User: The target is a DUF7674 domain-containing protein from Dyadobacter: MFTQLQIINLLRNELPVLAGADCAAVSAHTFNSIHSSIHYLSACTKNTMEHRHFRAARCCFGLAEKVYREGDAMVKLLIENVFVYANVWTRSRNIPSPLPADIVPDVLYKIHLKQLNDSGC

The starting design is a 76-residue minibinder: SEERRKEEAKVLREARELAEKAKKIIESKGSVSLEGKEKVANAALNTILILMKQYPRVRKELSRFYETVYEAFAKN

In silico complex, binder last:
């Protein structure tokens, strides 16, 4: 299990490598909290999907899976409700719904499908 | 079952009020520092996430209150 600070540092160090040019803009606040760090992960991953850079997307989803498995209860809620939550993904015309099963790790994919069924999509 | 519906309505009312109060502070122009706004936002966001887990039948409505607070903070 990782602390929230370890997860913030993991995201800060890994996302530039994994998302590359698809990284969202970084501000002074981006890595100041676990909330903003997970939102940044979501934004970068969304960019990889919108630009159809699926190798980068798979890597970003893999990082999200690691964060989900290793994070505390609050981090798990953030991944479920901020990163995976269907409203973020369904608002984009360039991103398939449901998300591709071969890109999204099984544990996150099951959460994604459950949320789509609950939303009536 | 009637007790559960009353509790869920109370939770939604309280979460809406929390989100509106946090949004007002976050959007204020004045003496509230960025660190102060961040603390207010994180406290409200954490509370709403916990409520979403505790009250899954109203999770969708609670998530809208979460988004309200976060979007206000992200813009300010």
């Amino acid at each position: 299990m990782f602390t929230q600070l370890q997860i913030i540092n993991l995201l800060r160090n890994e996302l530039p490598v994994l998302a590359g040019a698809d990284c969202a803009a970084v501000s002074a606040h981006t890595f100041n909290s676990i909330h903003s760090s997970i939102h940044y992960l979501s934004a970068c991953t969304k960019n990889t999907m919108e630009h159809r850079h699926f190798r980068a997307a798979r890597c970003c989803f893999g990082l999200a899976e690691k964060v989900y498995r290793e994070g505390d209860a609050m981090v798990k809620l953030l991944i479920e409700n901020v990163f995976v939550y269907a409203n973020v993904w369904t608002r984009s015309r360039n991103i398939p719904s449901p998300l591709p099963a071969d890109i999204v790790p099984d544990v996150l994919y099951k959460i994604h499908l459950k949320q789509l069924n609950d939303s009536g999509c | 079952s009637e007790e559960r519906r009353k509790e869920e309505a109370k939770v939604l009312r309280e979460a809406r009020e929390l989100a509106e109060k946090a949004k007002k502070i976050i959007e204020s122009k004045g003496s509230v520092s960025l660190e102060g706004k961040e603390k207010v936002a994180n406290a409200a966001l954490n509370t709403i996430l916990i409520l979403m887990k505790q009250y899954p039948r109203v999770r969708k409505e609670l998530s809208r209150f979460y988004e309200t607070v976060y979007e206000a903070f992200a813009k300010n």

Where do they meet?

Model: The binder's second helix lies against target His35, Met74, Leu77, Leu78 and Asn81. Its third helix also reaches target His35, along with His39, Val82 and the loop residue Tyr85. All structures and outcomes here are computed, not measured.

User: I can only afford variants that improve binding. Does Glu38Ala with Asn42Ile and Tyr66Gln qualify?

Model: On the second helix, Glu38 grazes target His29 and Asn32, and Asn42 grazes target Ser33 and His35. On the third, Tyr66 hydrogen-bonds to target His35 and rests against His39 and Val82. The variant doesn't qualify: predicted binding falls sharply, and no reliable pose emerges. Losing the aromatic ring is a plausible cause, though this step doesn't isolate it.

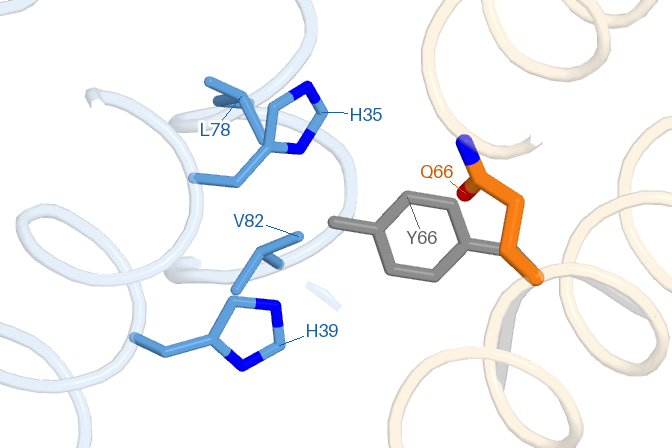
Tyr66Gln is laid onto the earlier design's pose, with the old side chain gray, the new one orange, and target His35, His39, Leu78 and Val82 blue. Only one of the repeated predictions is pictured each time, with dashes for its possible hydrogen bonds; a bond that most other predictions lack is treated as absent in the text.

User: How does Glu38Leu with Met52Thr and Arg59Glu fare against the running best, still the starting design?

Model: Glu38 is peripheral, while second-helix Met52 leans on target Asn81 and third-helix Arg59 on target Tyr85. The variant is predicted to fare far worse. It has no dependable placement, and any of the mutations could contribute.

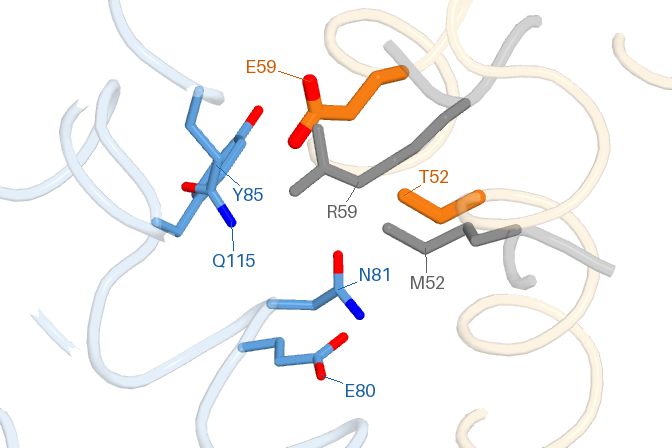
Arg59Glu and Met52Thr appear with target Glu80, Asn81, Tyr85 and Gln115.

User: True or false: Met52Tyr, at that contact with target Asn81, weakens binding.

Model: True, predicted binding is weaker. Tyrosine still meets Asn81, so the contacts don't explain the loss.

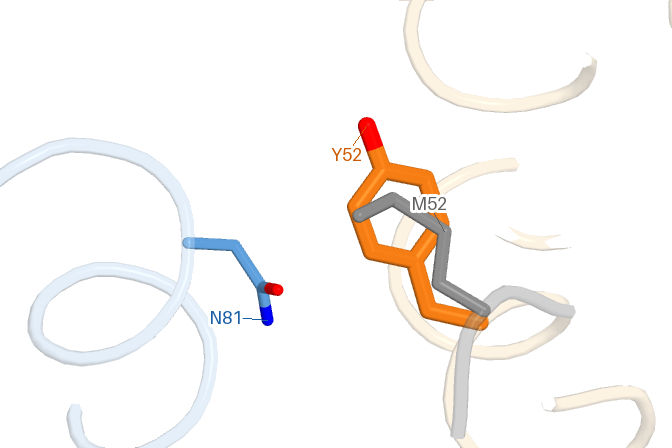
Met52Tyr appears beside target Asn81.

User: Does Glu67Leu bind more tightly than the running best?

Model: Glu67, on the third helix, only brushes target Tyr85, Asn87 and Arg91. Yes, the variant is predicted to bind more tightly, and becomes the running best. Leucine grazes target His39 and Arg91, while binder Tyr66 gains packing against target His35 and binder Leu49 loses it against target Leu77. The benefit may be indirect, through better seating of Tyr66.

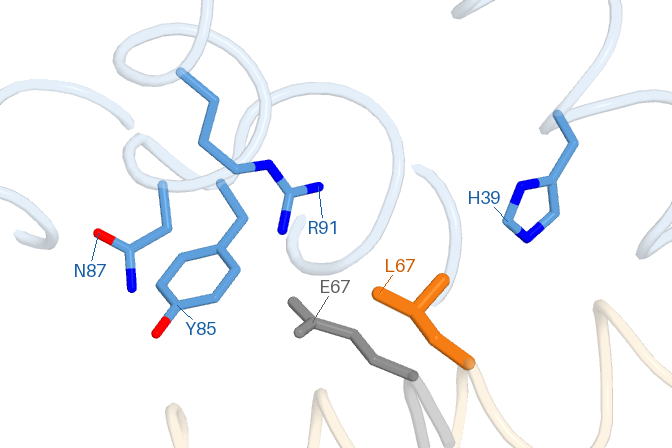
Glu67Leu appears with target His39, Tyr85, Asn87 and Arg91.

User: Does Tyr70Trp earn a place in my budget?

Model: Tyr70, on the third helix, lies against target Ser36 and His39. The mutation doesn't qualify, as predicted binding goes down. Tryptophan keeps those contacts and adds target His35, so the larger ring may touch more while fitting less well.

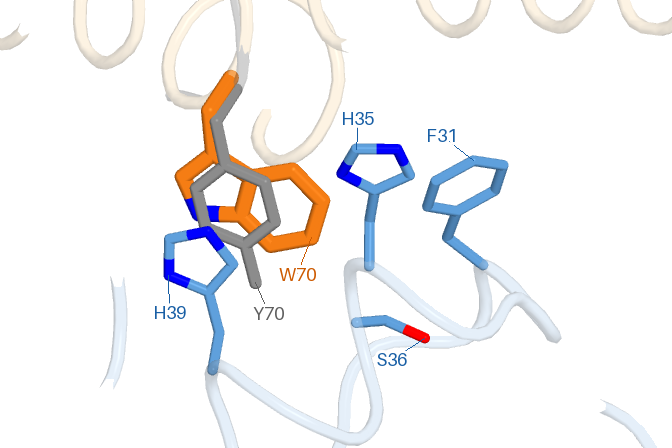
Tyr70Trp appears with target Phe31, His35, Ser36 and His39.

User: How does Met52Arg fare, replacing the methionine against target Asn81?

Model: Far worse in the prediction, with no trustworthy pose. A long, charged side chain may be hard to accommodate where methionine supplies nonpolar packing.

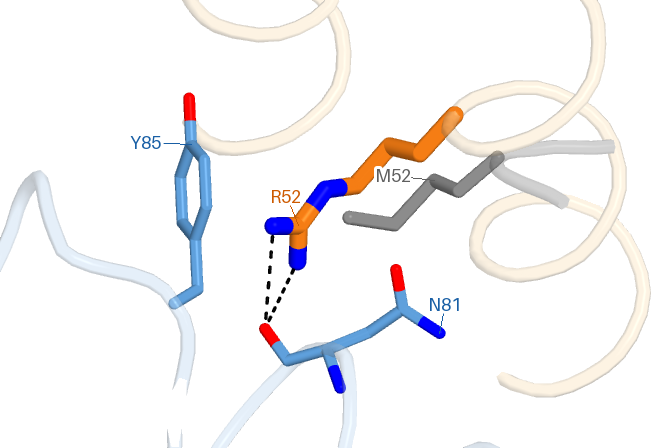
Met52Arg appears with target Asn81 and Tyr85.

User: True or false: Arg59Glu alone, changing the residue against target Tyr85, makes a weaker binder.

Model: True, it is predicted to be much weaker. Glutamate loses the Tyr85 contact and only skims target Asn81. Its shorter reach and reversed charge probably both matter.

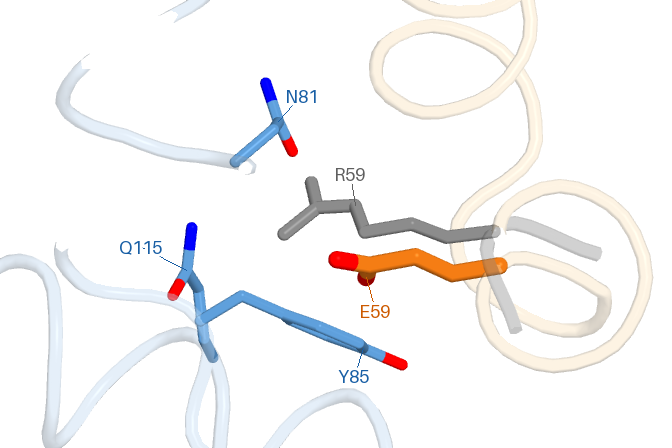
Arg59Glu appears with target Asn81, Tyr85 and Gln115.

User: Do Asn42Leu, Met52Ala and Phe73Tyr together tighten binding?

Model: Asn42 grazes target Ser33 and His35, Met52 rests on target Asn81, and third-helix Phe73 brushes target Ser33 and Ser36. No, predicted binding is essentially unchanged, so the running best stays.

Leu42 settles against target His35, Tyr73 hydrogen-bonds to target Ser33, and binder Leu49 regains target Leu77. However, Ala52 hardly reaches target Asn81, and binder Tyr66 loses its hydrogen bond to His35. Gains and losses may cancel.

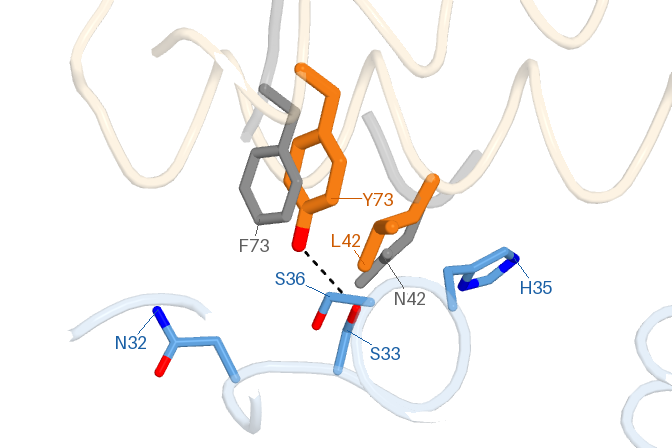
Phe73Tyr and Asn42Leu appear with target Asn32, Ser33, His35 and Ser36.

User: Does Met52Ser, again at the contact with target Asn81, qualify as an improvement?

Model: It doesn't; computed binding goes down. Serine makes only glancing contact with Asn81 and is probably too short to replace methionine's packing.

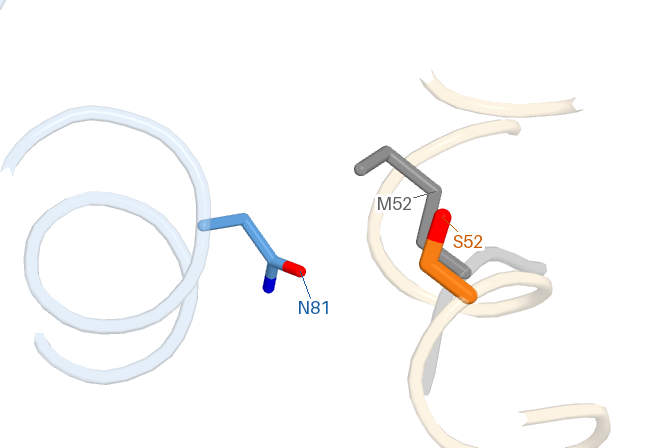
Met52Ser appears beside target Asn81.

User: Briefly, how does Leu45Met fare?

Model: Leu45, on the second helix, sits against target His35. The variant is predicted to fare better and is carried forward. Methionine keeps that contact, while binder Leu49 gains a backbone hydrogen bond with target Asn81 and binder Pro56 meets target Asp118. The more flexible side chain may let the helix settle differently.

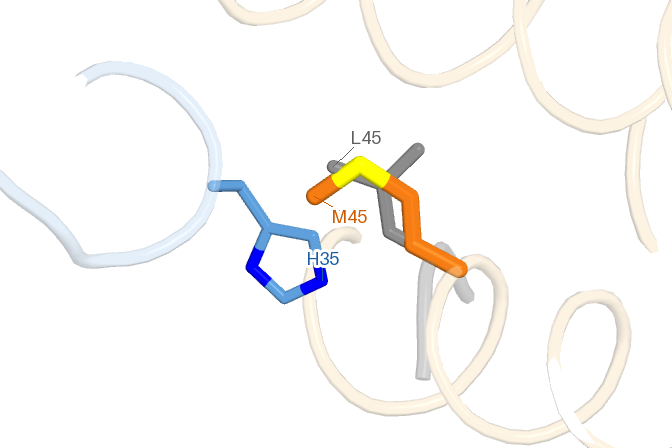
Leu45Met appears beside target His35.

User: True or false: Phe73Tyr alone weakens this running best.

Model: Here Phe73 has no consistent target contact. True, modelled binding weakens. Tyrosine only brushes target Asn32 and Ser33, and the backbone hydrogen bond between binder Leu49 and target Asn81 disappears. The hydroxyl seems to gain nothing that offsets this.

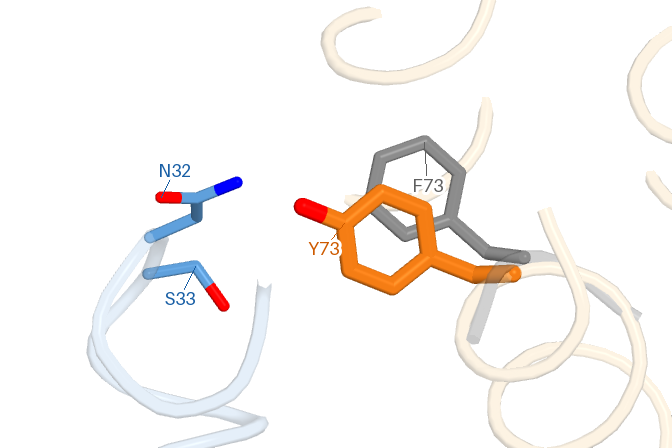
Phe73Tyr appears with target Asn32 and Ser33.

User: Does Phe73Tyr combined with Asn42Leu and Met52Ile bind more tightly than the running best?

Model: Beforehand, Phe73 lacks a steady partner, Asn42 grazes target His35, and Met52 rests on target Asn81. Yes, predicted binding is tighter, and all three mutations are kept. Leu42 presses against His35, Ile52 holds the Asn81 contact, and Tyr73 hydrogen-bonds to target Ser33. Binder Leu49 loses its backbone bond with Asn81, and binder Lys53 its salt bridge with target Glu80.

Since Phe73Tyr alone is unfavorable, the gain appears to need Leu42, Ile52 or both, perhaps because their packing positions the hydroxyl.

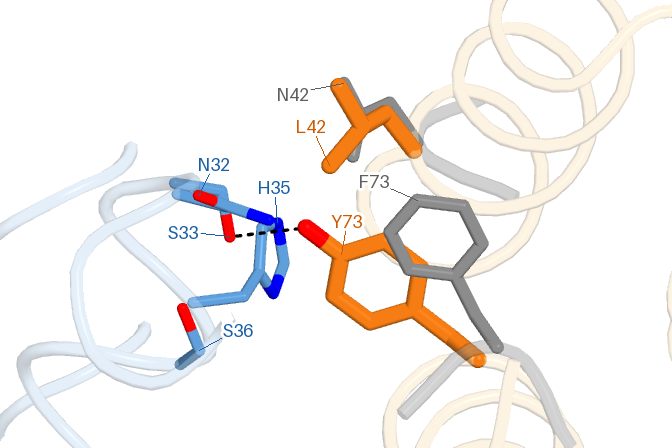
Asn42Leu and Phe73Tyr appear with target Asn32, Ser33, His35 and Ser36.

User: Is Tyr66Asn worth my budget?

Model: Tyr66 now hydrogen-bonds to target His35 and His39 and lies against His35 and Val82. The mutation doesn't qualify: predicted binding drops steeply, leaving no reliable pose. A short amide probably cannot replace a ring that both packs and carries a hydroxyl to the histidines.

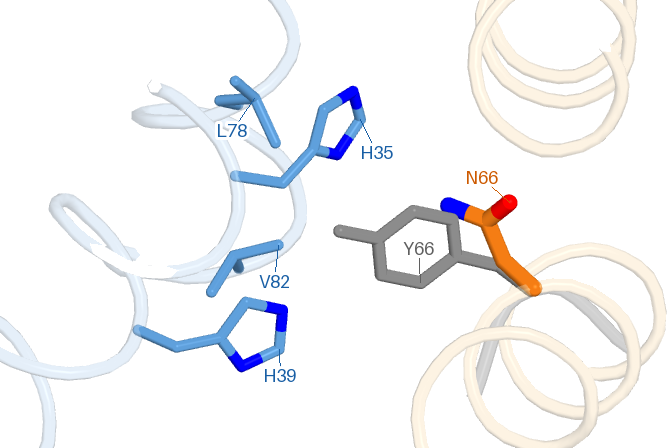
Tyr66Asn is laid onto the earlier design's pose beside target His35, His39, Leu78 and Val82.

User: How does Ile50Phe compare with the running best?

Model: Ile50, on the second helix, contacts target Met74. The variant is predicted to fare about equally and isn't kept. Phenylalanine leaves Met74 and skims target Leu77, suggesting some tolerance here.

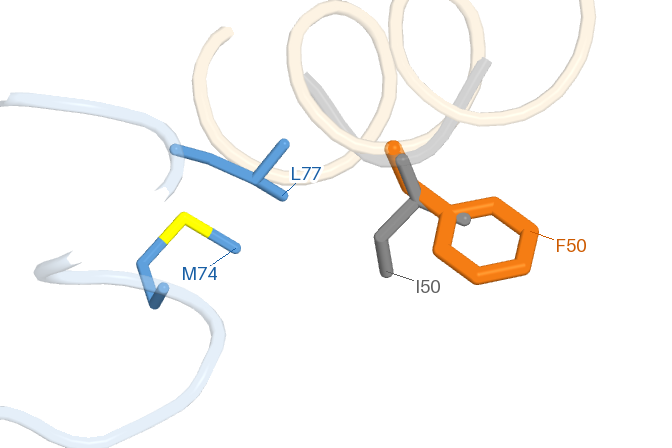
Ile50Phe appears with target Met74 and Leu77.

User: True or false: Leu42Met with Arg59Ile and Tyr66Ala weakens binding.

Model: Leu42 rests on target His35, and Tyr66 bridges target His35 and His39. Arg59 now lies against target Tyr85, hydrogen-bonds to Asn81 and forms a salt bridge with Asp118. True, predicted binding is far weaker, and the placement is uncertain. Isoleucine and alanine cannot make those polar interactions, a likely cause, though the mutations' effects can't be separated.

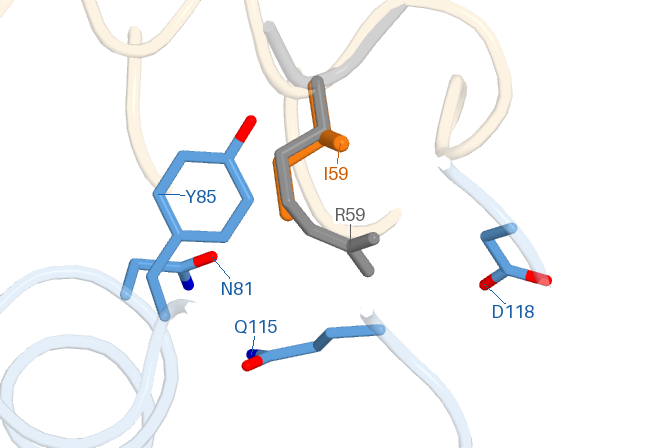
Arg59Ile is laid onto the earlier design's pose beside target Asn81, Tyr85, Gln115 and Asp118.

User: Does Asn46Ser bind more tightly?

Model: Asn46, on the second helix, hydrogen-bonds to target His35 and touches Met74. No, binding is expected to be much weaker. Serine keeps Met74 but loses the hydrogen bond. Binder Tyr66 also loses its bond to His35, and packing is lost between binder Tyr70 and His35 and between binder Ile50 and Met74. Asparagine's longer reach may organize this whole patch.

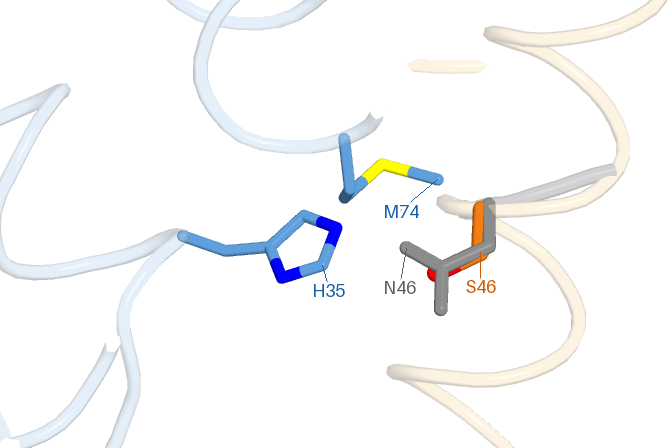
Asn46Ser appears with target His35 and Met74.

User: Does Lys10Arg with Ile52Met and Lys53Arg qualify for my budget?

Model: First-helix Lys10 has no steady target contact, while on the second helix Ile52 meets target Asn81 and Lys53 meets target Leu77. It doesn't qualify; predicted binding declines. Arg10 stays unengaged, both contacts persist, and Arg53 adds a salt bridge with target Glu80, so the contacts leave the decline unexplained.

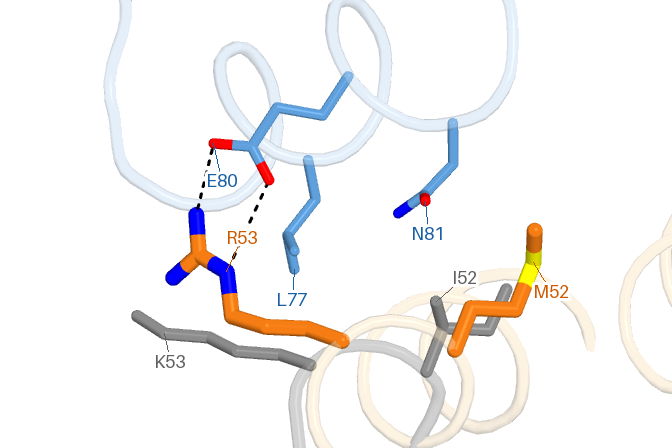
Lys53Arg and Ile52Met appear with target Leu77, Glu80 and Asn81.

User: How does Ser63Asn fare?

Model: Ser63, on the third helix, sits against target Tyr85. The variant fares about equally in the prediction and isn't adopted. Asparagine keeps that contact and hydrogen-bonds to the backbone of target Asn81, which may only repay the cost of shedding water.

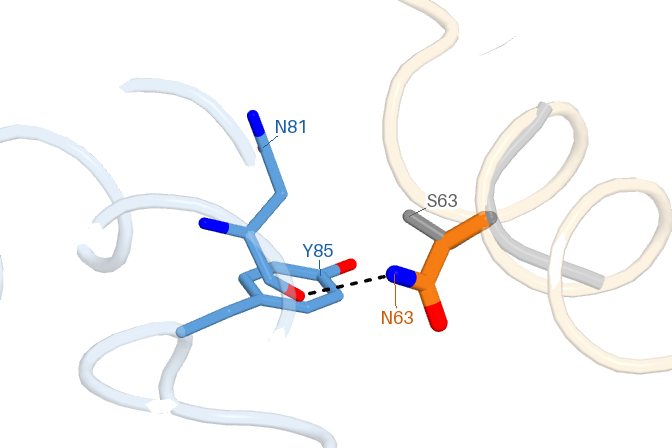
Ser63Asn appears with target Asn81 and Tyr85.

User: True or false: Tyr70Trp weakens the current running best.

Model: Tyr70 now lies against target His35, Ser36 and His39. True, predicted binding becomes far weaker. Tryptophan keeps Ser36 and His39 and hydrogen-bonds to the latter, but leaves His35. Binder Leu42 gains contact with target Ser33, while binder Tyr66 and Tyr73 lose their hydrogen bonds to target His35 and Ser33, respectively. The bulkier ring probably displaces its neighbors.

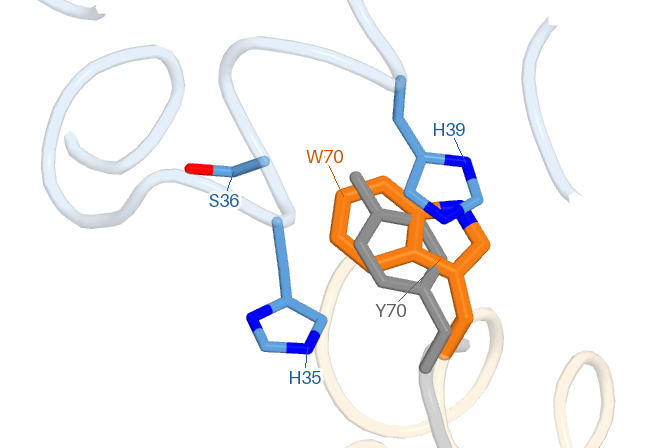
Tyr70Trp appears with target His35, Ser36 and His39.

User: Which design is best overall?

Model: The one carrying Asn42Leu, Leu45Met, Met52Ile, Glu67Leu and Phe73Tyr. It is predicted to bind far better than the start, with a confidently modelled interface.

Its sequence is: SEERRKEEAKVLREARELAEKAKKIIESKGSVSLEGKEKVALAAMNTILILIKQYPRVRKELSRFYLTVYEAYAKN

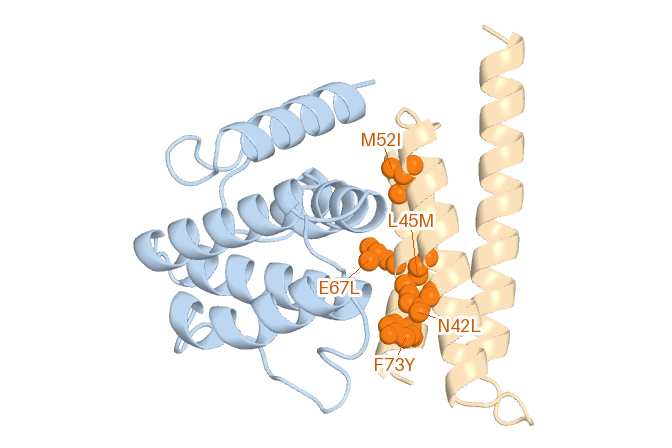
The whole final complex shows the target in pale blue and the binder in pale orange, with side chains that differ from the start as orange spheres.

User: What does this target want from a binder?

Model: The predictions favor surrounding target His35 with hydrogen bonds from binder Asn46 and Tyr66 and packing from binder Leu42, Met45 and Tyr70. They also favor arginine at binder position 59, long and positive enough to engage target Asn81, Tyr85 and Asp118.

Binder Leu49 covers the nonpolar patch of target Met74, Leu77 and Leu78, though no step tests it. Binder position 52 suits a medium-sized hydrophobic residue, position 67 prefers leucine to glutamate, and Tyr73 bonds to target Ser33 only alongside other mutations.

The predictions argue against shortening binder Asn46 or Tyr66, reversing the charge at 59, placing tryptophan at 70, or putting serine, tyrosine or arginine at 52. They favor preserving the network around target His35 over simply adding hydrogen bonds or salt bridges.